# Reading a minibinder interface on a PX domain

The starting design is an 82-residue minibinder that lays two helices against the PX domain of human neutrophil cytosol factor 1.

Target sequence: TFIRHIALLGFEKRFVPSQHYVYMFLVKWQDLSEKVVYRRFTEIYEFHKTLKEMFPIEAGAINPENRIIPHLPAPKWFDGQRAAENRQGTLTEYCSTLMSLPTKISRCPHLLDFFKVRPDDL

Starting design: GSAIDIESISRALIQHMRRRARTTRDYEELIRNFLRSLAKQMRPVDVEEFFRRLRENLGIELDYDPKTNRVIVIPRGRGASQ

Folding the sequences together gives this model.
Amino acid sequence: TFIRHIALLGFEKRFVPSQHYVYMFLVKWQDLSEKVVYRRFTEIYEFHKTLKEMFPIEAGAINPENRIIPHLPAPKWFDGQRAAENRQGTLTEYCSTLMSLPTKISRCPHLLDFFKVRPDDL
Amino acid sequence: GSAIDIESISRALIQHMRRRARTTRDYEELIRNFLRSLAKQMRPVDVEEFFRRLRENLGIELDYDPKTNRVIVIPRGRGASQ
Repeated sequence: TFIRHIALLGFEKRFVPSQHYVYMFLVKWQDLSEKVVYRRFTEIYEFHKTLKEMFPIEAGAINPENRIIPHLPAPKWFDGQRAAENRQGTLTEYCSTLMSLPTKISRCPHLLDFFKVRPDDL
Repeated sequence: GSAIDIESISRALIQHMRRRARTTRDYEELIRNFLRSLAKQMRPVDVEEFFRRLRENLGIELDYDPKTNRVIVIPRGRGASQ
């Protein structure tokens, strides 16, 4: 299985277990099913860090000129509504670039697992 | 890969609103947040199609001022569900 497209729909405020923001993604899968998932920016950043560890050449860790994995700025601990608004463009481009990467990255199990529906998405 | 069209985006957002919105103010806030995040990337005809689908599927009337990004929602007697 693989992902055909990821669209960032926006973000929303959540209150449990404490006040925070989540980003809403519409994920279109190989079978054409479409599912909505919600991820905190800190989760997206941790996913990003793991992806770079798995593909150090493509992350530019060996030679910066070989980097094809898009950049993602680290989260700041004061992430309010303004930060969420400012990140929408970045995350839209980030996801679009991920889907354009070689299939060893764009279809890797770590990426697919990150975008699967979780109980909390329902 | 294949892009996600306005029908898919609208369906996902309508489903989300049905799950999360309880009041007309909830609908206004959710619609405003969507427009803030996506409308810059959409053609005016796609935004109008989005509103048409919202009115039809949620049973609401809405008024939108693009200059101020102001959304006002008026229920048509069915409220937030449908």

The binder's first helix crosses the target's sheet, covering hydrophobic Leu9, Met24 and Leu26 and reaching acidic Glu12 and Glu34. Its second helix meets Glu85 and Gln88 on a target helix. All structures and binding outcomes here are computed; none is measured. Below, residues belong to the binder unless assigned to the target.

## The first helix and flanking loops

Trial 1. Does Gly1→Ser with Ile9→Asn compromise binding?

Prediction: Yes, severely. Gly1 has no steady partner, while Ile9 rests against target Leu9, and the variant cannot be placed reliably. A polar amide on that hydrophobic patch is the likelier cause, though the mutations are not separated.

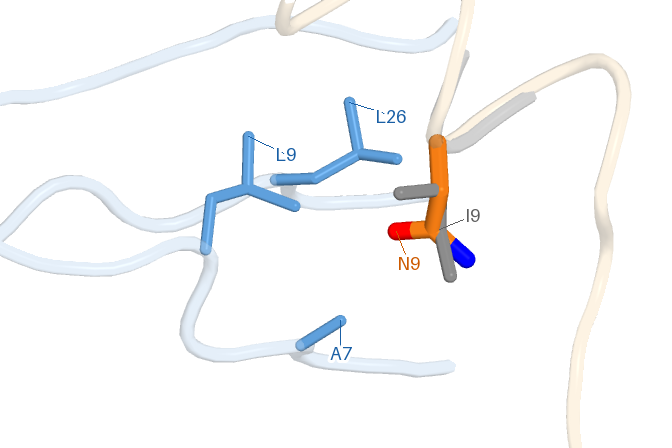
Ile9→Asn, with the old side chain gray, the new one orange, and target Ala7, Leu9 and Leu26 blue. Each close-up shows one of several predicted models, with close polar atoms joined by dashes; the text counts only contacts that most of the models share.

Trial 2. Is Ile4→Gln with Ser8→His an improvement or a regression?

Prediction: A large regression. Loop residue Ile4 lies against target His5, Leu26 and Lys28, and Ser8 hydrogen-bonds to target Glu34. With both replaced, the binder's position is uncertain, and either mutation could be responsible.

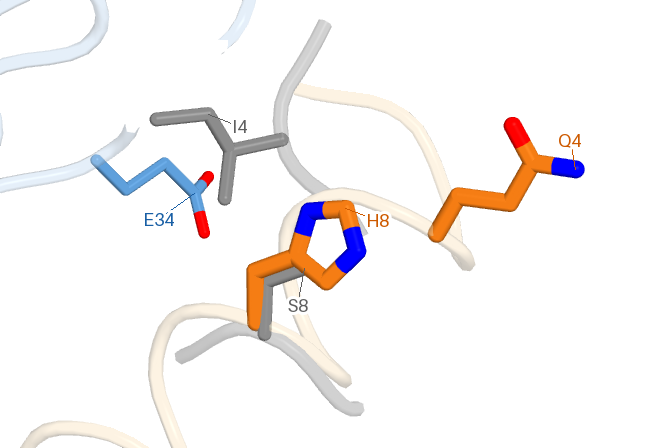
Ile4→Gln and Ser8→His near target Glu34, with the old binder overlaid on the new pose.

Trial 3. Would His16→Arg with Thr23→Ser help or hurt the interaction?

Prediction: Hurt, badly. His16 hydrogen-bonds to target Glu12 and Tyr38 and leans on target Met24; loop residue Thr23 has no lasting contact. No dependable complex emerges, perhaps because a long, charged arginine fits this partly hydrophobic site poorly.

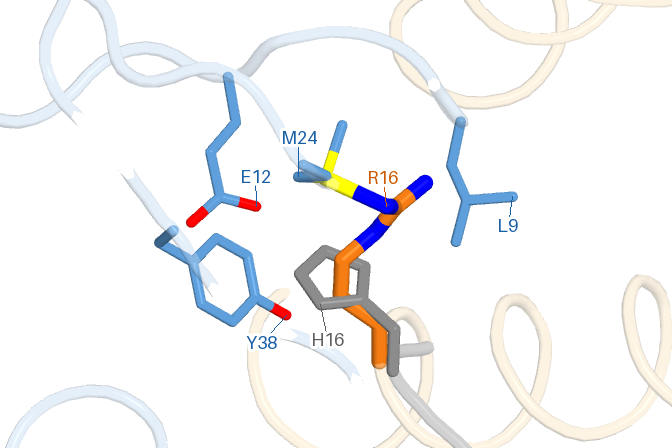
His16→Arg among target Leu9, Glu12, Met24 and Tyr38.

Trial 4. Do Ile4→Tyr, Ile9→Arg and Arg36→Gln together compromise binding?

Prediction: Yes. Besides changing both packed isoleucines, the trial removes the second helix's salt bridge from Arg36 to target Glu85, and the new contacts are unclear. A charge beside target Leu9 is a plausible cause, echoing trial 1.

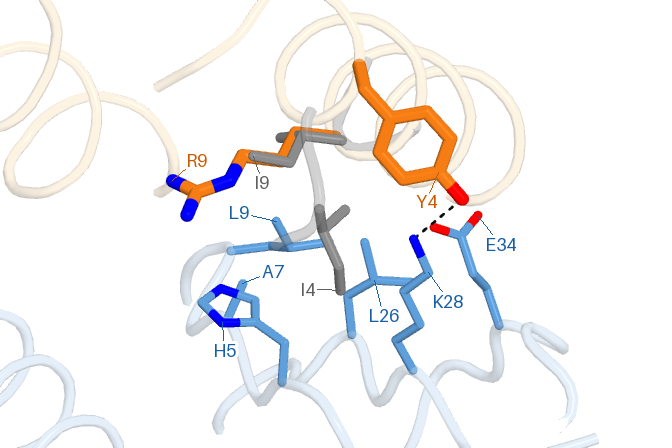
Ile4→Tyr and Ile9→Arg near target His5, Leu9, Leu26 and Lys28, with the old binder overlaid on the new pose.

Trial 5. Is Arg20→Lys an improvement or a regression?

Prediction: A regression. Arg20 forms a salt bridge with target Glu12 while lying against the like-charged target Arg14. Lysine keeps the charge but yields no trustworthy placement, suggesting that arginine's reach or flat guanidinium group matters.

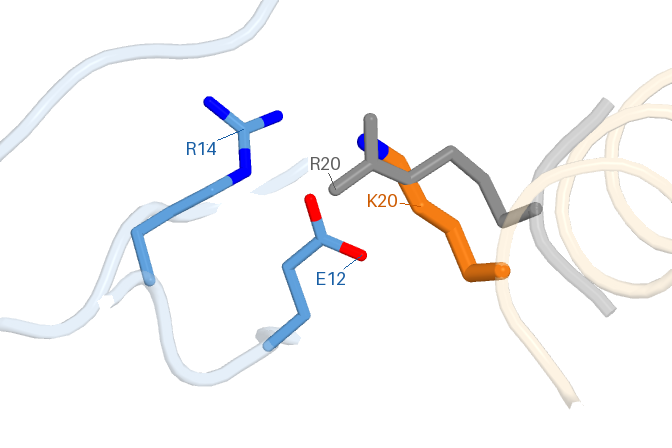
Arg20→Lys beside target Glu12 and Arg14.

## The amino-terminal loop and second helix

Trial 6. Would Ser2→Glu, Ala3→Gly and Arg25→Glu help or hurt?

Prediction: Neither, really. Position 2 only grazes the target either way, and position 25 stays uninvolved. New hydrogen bonds, from the Gly3 backbone to target Lys28 and from Arg19 to the backbone of target Leu122, bring no net gain. The start remains the best design so far.

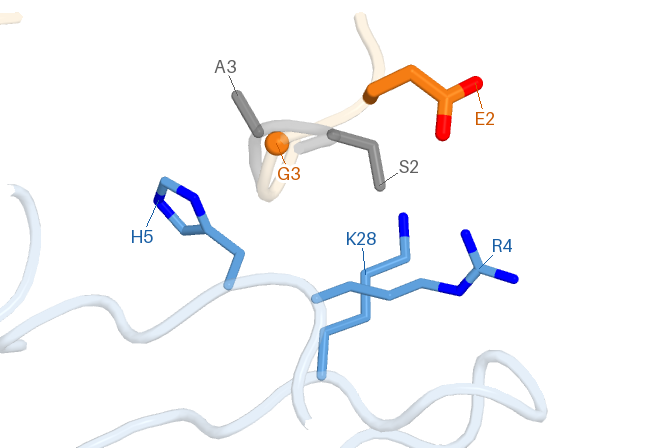
Ser2→Glu and Ala3→Gly near target Arg4, His5 and Lys28.

Trial 7. Does Gly1→Ser with Arg36→Gln compromise binding?

Prediction: No, it strengthens it slightly. Ser1 now brushes target Arg4, and position 36 trades its salt bridge for light contact with target Phe11, Glu85 and Gln88. These contacts do not readily explain the gain. Both mutations are carried forward.

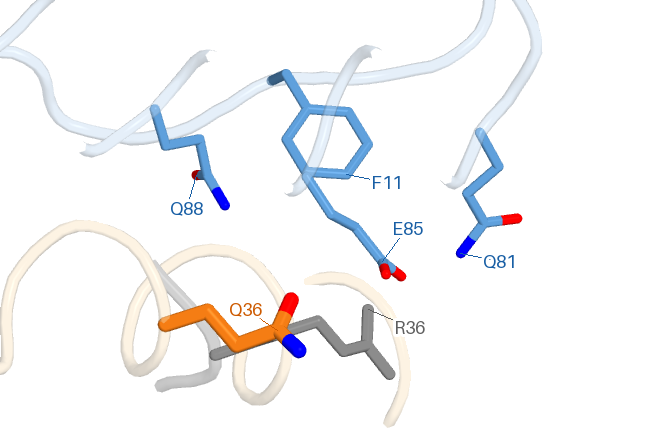
Arg36→Gln near target Phe11, Gln81, Glu85 and Gln88.

Trial 8. Is the variant with Ile4→Tyr, Leu38→Gln and Pro75→Lys an improvement or a regression over the best design so far?

Prediction: A large improvement. Leu38 only skims target Leu8 and Leu9, whereas Gln38 hydrogen-bonds to the backbone of target Leu8, taking over from Gln41. Tyr4 gives up the isoleucine's packing, and strand position 75 has no steady contact in either form. Elsewhere, Leu30 replaces Phe34 against target Met24. The new bond may anchor the helix better, but no mutation is isolated. All three are kept.

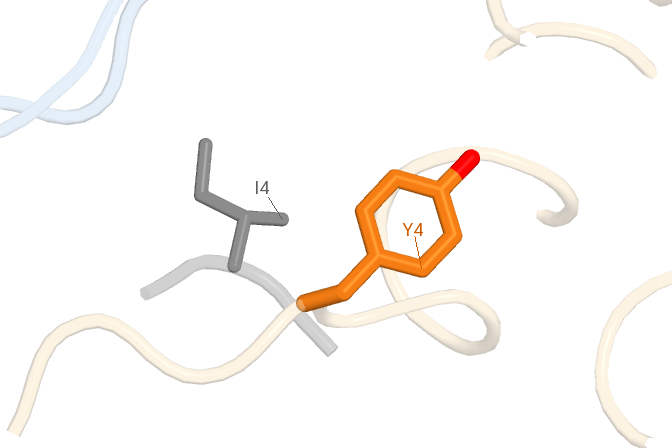
Ile4→Tyr, with the old binder overlaid on the new pose and no target residue close enough to draw.

Trial 9. Would Gln36→Arg help or hurt?

Prediction: Hurt, greatly. In the best design so far, Gln36 hydrogen-bonds to target Gln88. Arginine instead lies against target Glu85 without regaining the salt bridge, and neighboring Ser37 loses its hold on target Leu8. The shorter, neutral amide seems to seat the helix better.

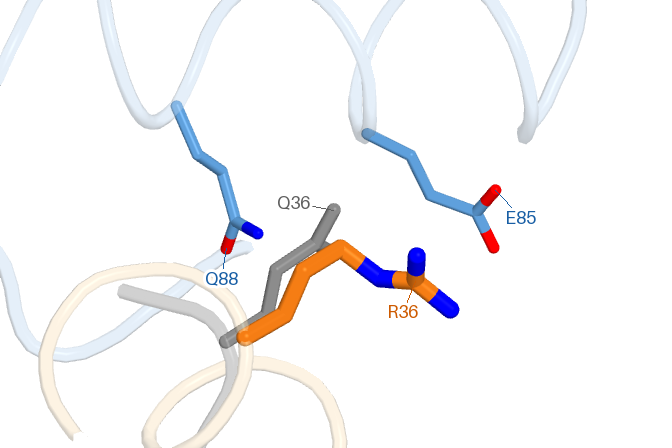
Gln36→Arg beside target Glu85 and Gln88.

Trial 10. Does Asn33→Gln compromise binding?

Prediction: Yes, sharply. Asn33 nestles against target Phe11 and hydrogen-bonds to its backbone. With glutamine, no convincing bound arrangement appears; the extra methylene probably pushes the amide out of register.

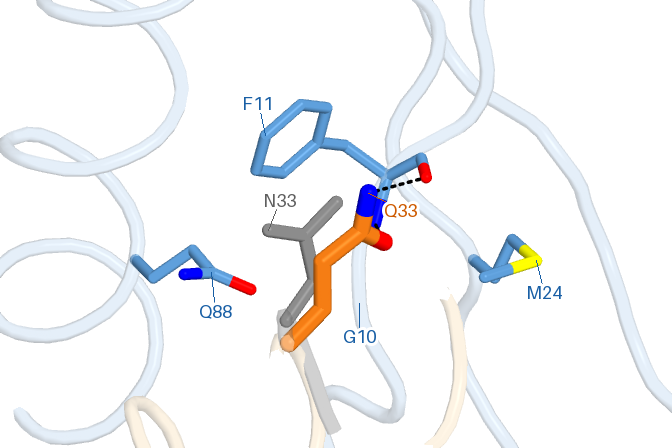
Asn33→Gln near target Gly10, Phe11, Met24 and Gln88.

Trial 11. Is Phe34→Ile an improvement or a regression?

Prediction: A large regression. Both side chains contact target Leu9, but Asn33 loses its bond to the backbone of target Phe11, while the amino-terminal loop settles against target His5. Swapping a flat ring for a smaller, branched side chain may shift how the helix sits.

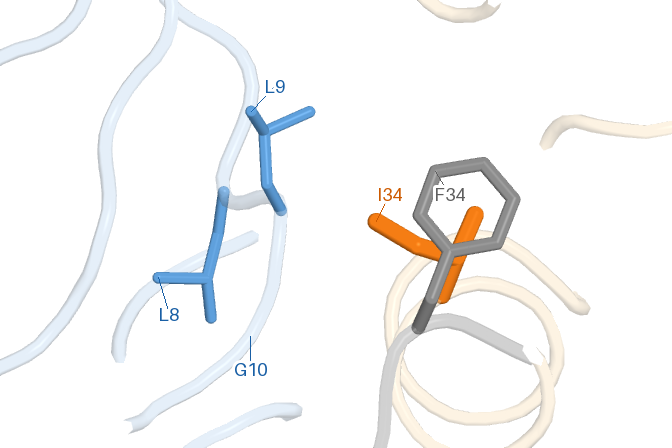
Phe34→Ile beside target Leu8, Leu9 and Gly10.

Trial 12. Would Ser37→Gly help or hurt?

Prediction: Neither. Ser37 touches target Leu8 and Gln88 and hydrogen-bonds to the former's backbone. Glycine keeps only a faint contact with target Gln88, but Gln41 reaches target Thr92 and Glu93, which may compensate. The mutation is not kept.

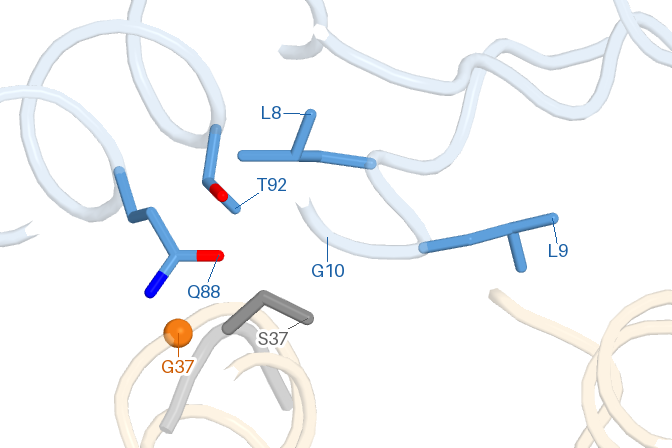
Ser37→Gly among target Leu8, Leu9, Gly10, Gln88 and Thr92.

## Both helices along the target's sheet

Trial 13. Does Arg19→Leu with Arg32→Tyr compromise binding?

Prediction: Yes, heavily. Arg19, on the first helix, hydrogen-bonds to target Tyr38; Arg32, on the second, just reaches target Gln81 and Glu85. The variant's placement is unreliable. Losing that bond or the charge near the glutamate could each contribute.

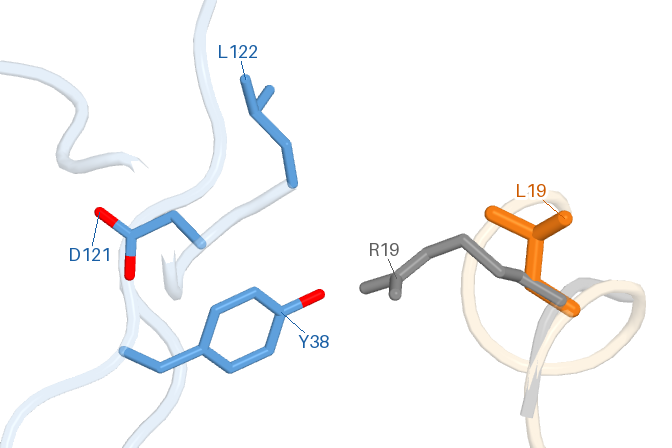
Arg19→Leu near target Tyr38, Asp121 and Leu122.

Trial 14. Is Leu13→Met with His16→Val an improvement or a regression?

Prediction: An improvement. Position 13 stays in light contact with target Leu9 and Met24. Val16 gives up histidine's hydrogen bonds and fits against target Met24 and Val36, while Arg20 shifts its packing from target Arg14 to Glu12. A compact hydrophobic side chain plausibly suits position 16, though Met13 may share the credit. Both are carried forward.

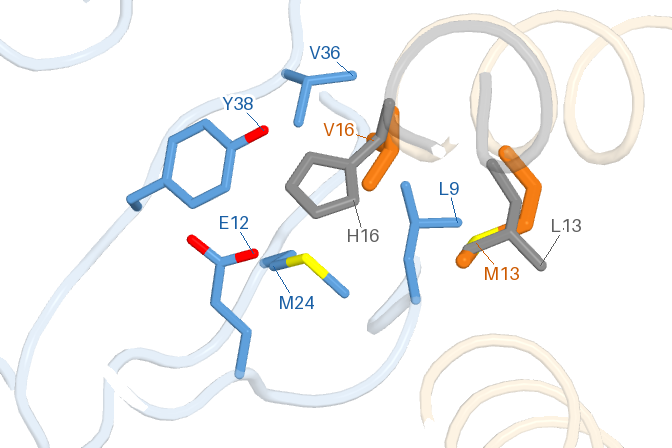
His16→Val and Leu13→Met among target Leu9, Glu12, Met24, Val36 and Tyr38.

Trial 15. Would Val16→Leu help or hurt?

Prediction: Neither, really. Leucine holds target Met24 but not Val36, and Ile9 moves from target Leu9 to Ala7. The site apparently accommodates either aliphatic side chain. Val16 stays.

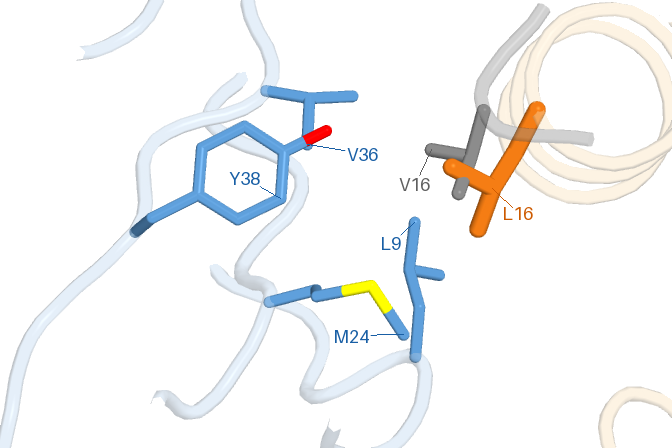
Val16→Leu among target Leu9, Met24, Val36 and Tyr38.

Trial 16. Does Ser37→Ala compromise binding?

Prediction: No, it strengthens it. Alanine loses serine's hydrogen bond but stays against target Leu8, and the Asn33 backbone gains a bond to target Gln88. Alanine favors helices and supplies a methyl group that glycine lacks, which may explain why it gains where glycine only ties. Ala37 is kept.

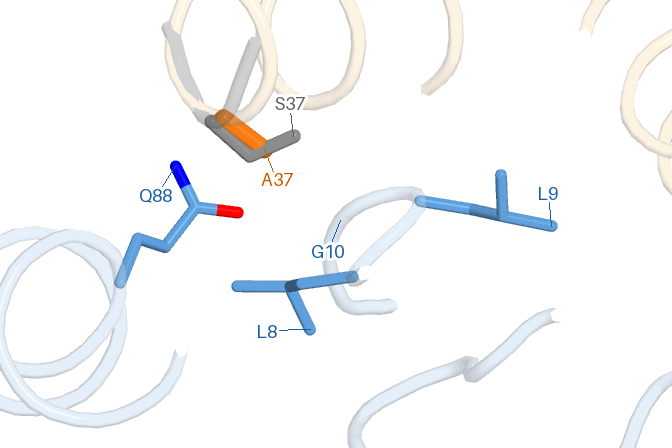
Ser37→Ala beside target Leu8, Leu9, Gly10 and Gln88.

Trial 17. Is Ser8→Arg with Arg11→His an improvement or a regression?

Prediction: Neither; it performs on par. Ser8's hydrogen bond and Arg11's salt bridge to target Glu34 both disappear, and Arg8 sits near the like-charged target Lys28. Those links therefore seem dispensable here. Neither mutation is kept.

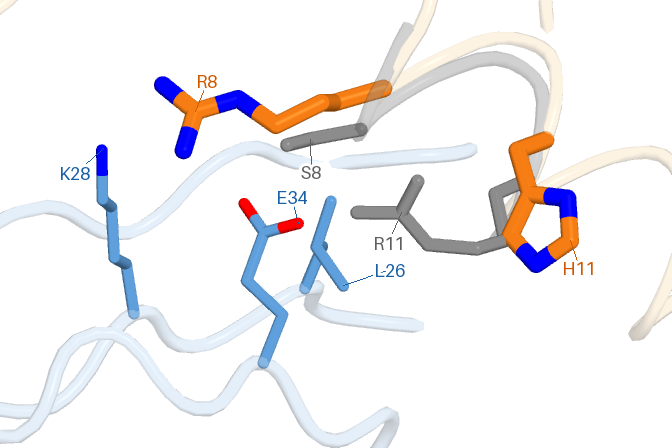
Ser8→Arg and Arg11→His near target Leu26, Lys28 and Glu34.

## The whole interface

The best design overall comes from trial 16 and is predicted to bind far better than the start. It carries Gly1→Ser, Ile4→Tyr, Leu13→Met, His16→Val, Arg36→Gln, Ser37→Ala, Leu38→Gln and Pro75→Lys.

Final design: SSAYDIESISRAMIQVMRRRARTTRDYEELIRNFLQAQAKQMRPVDVEEFFRRLRENLGIELDYDPKTNRVIVIKRGRGASQ

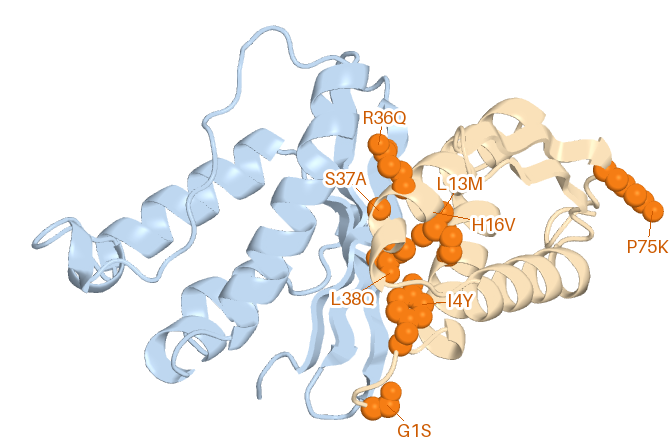
The final complex, with the target pale blue, the binder pale orange and side chains that differ from the start as orange spheres.

Over the target's sheet, the predictions favor hydrophobic cover: Ile9 and aromatic Phe34 on target Leu9, Ala12 on target Leu26, and valine or leucine at position 16 on target Met24. Beside this patch they favor Arg20 for target Glu12, and probably Arg19 and Arg32, which are only tested together.

Along the second helix, they favor amides that reach the target's backbone, Asn33 at target Phe11 and Gln38 at target Leu8, with neutral Gln36 facing target Gln88 and a small alanine at position 37.

They disfavor lysine at 20, glutamine at 33, isoleucine at 34 and arginine at 36. Combined mutations also argue against polar or charged residues at 9 and arginine at 16. On this modelled surface, preserving charge or polarity is often not enough: length and shape must fit too.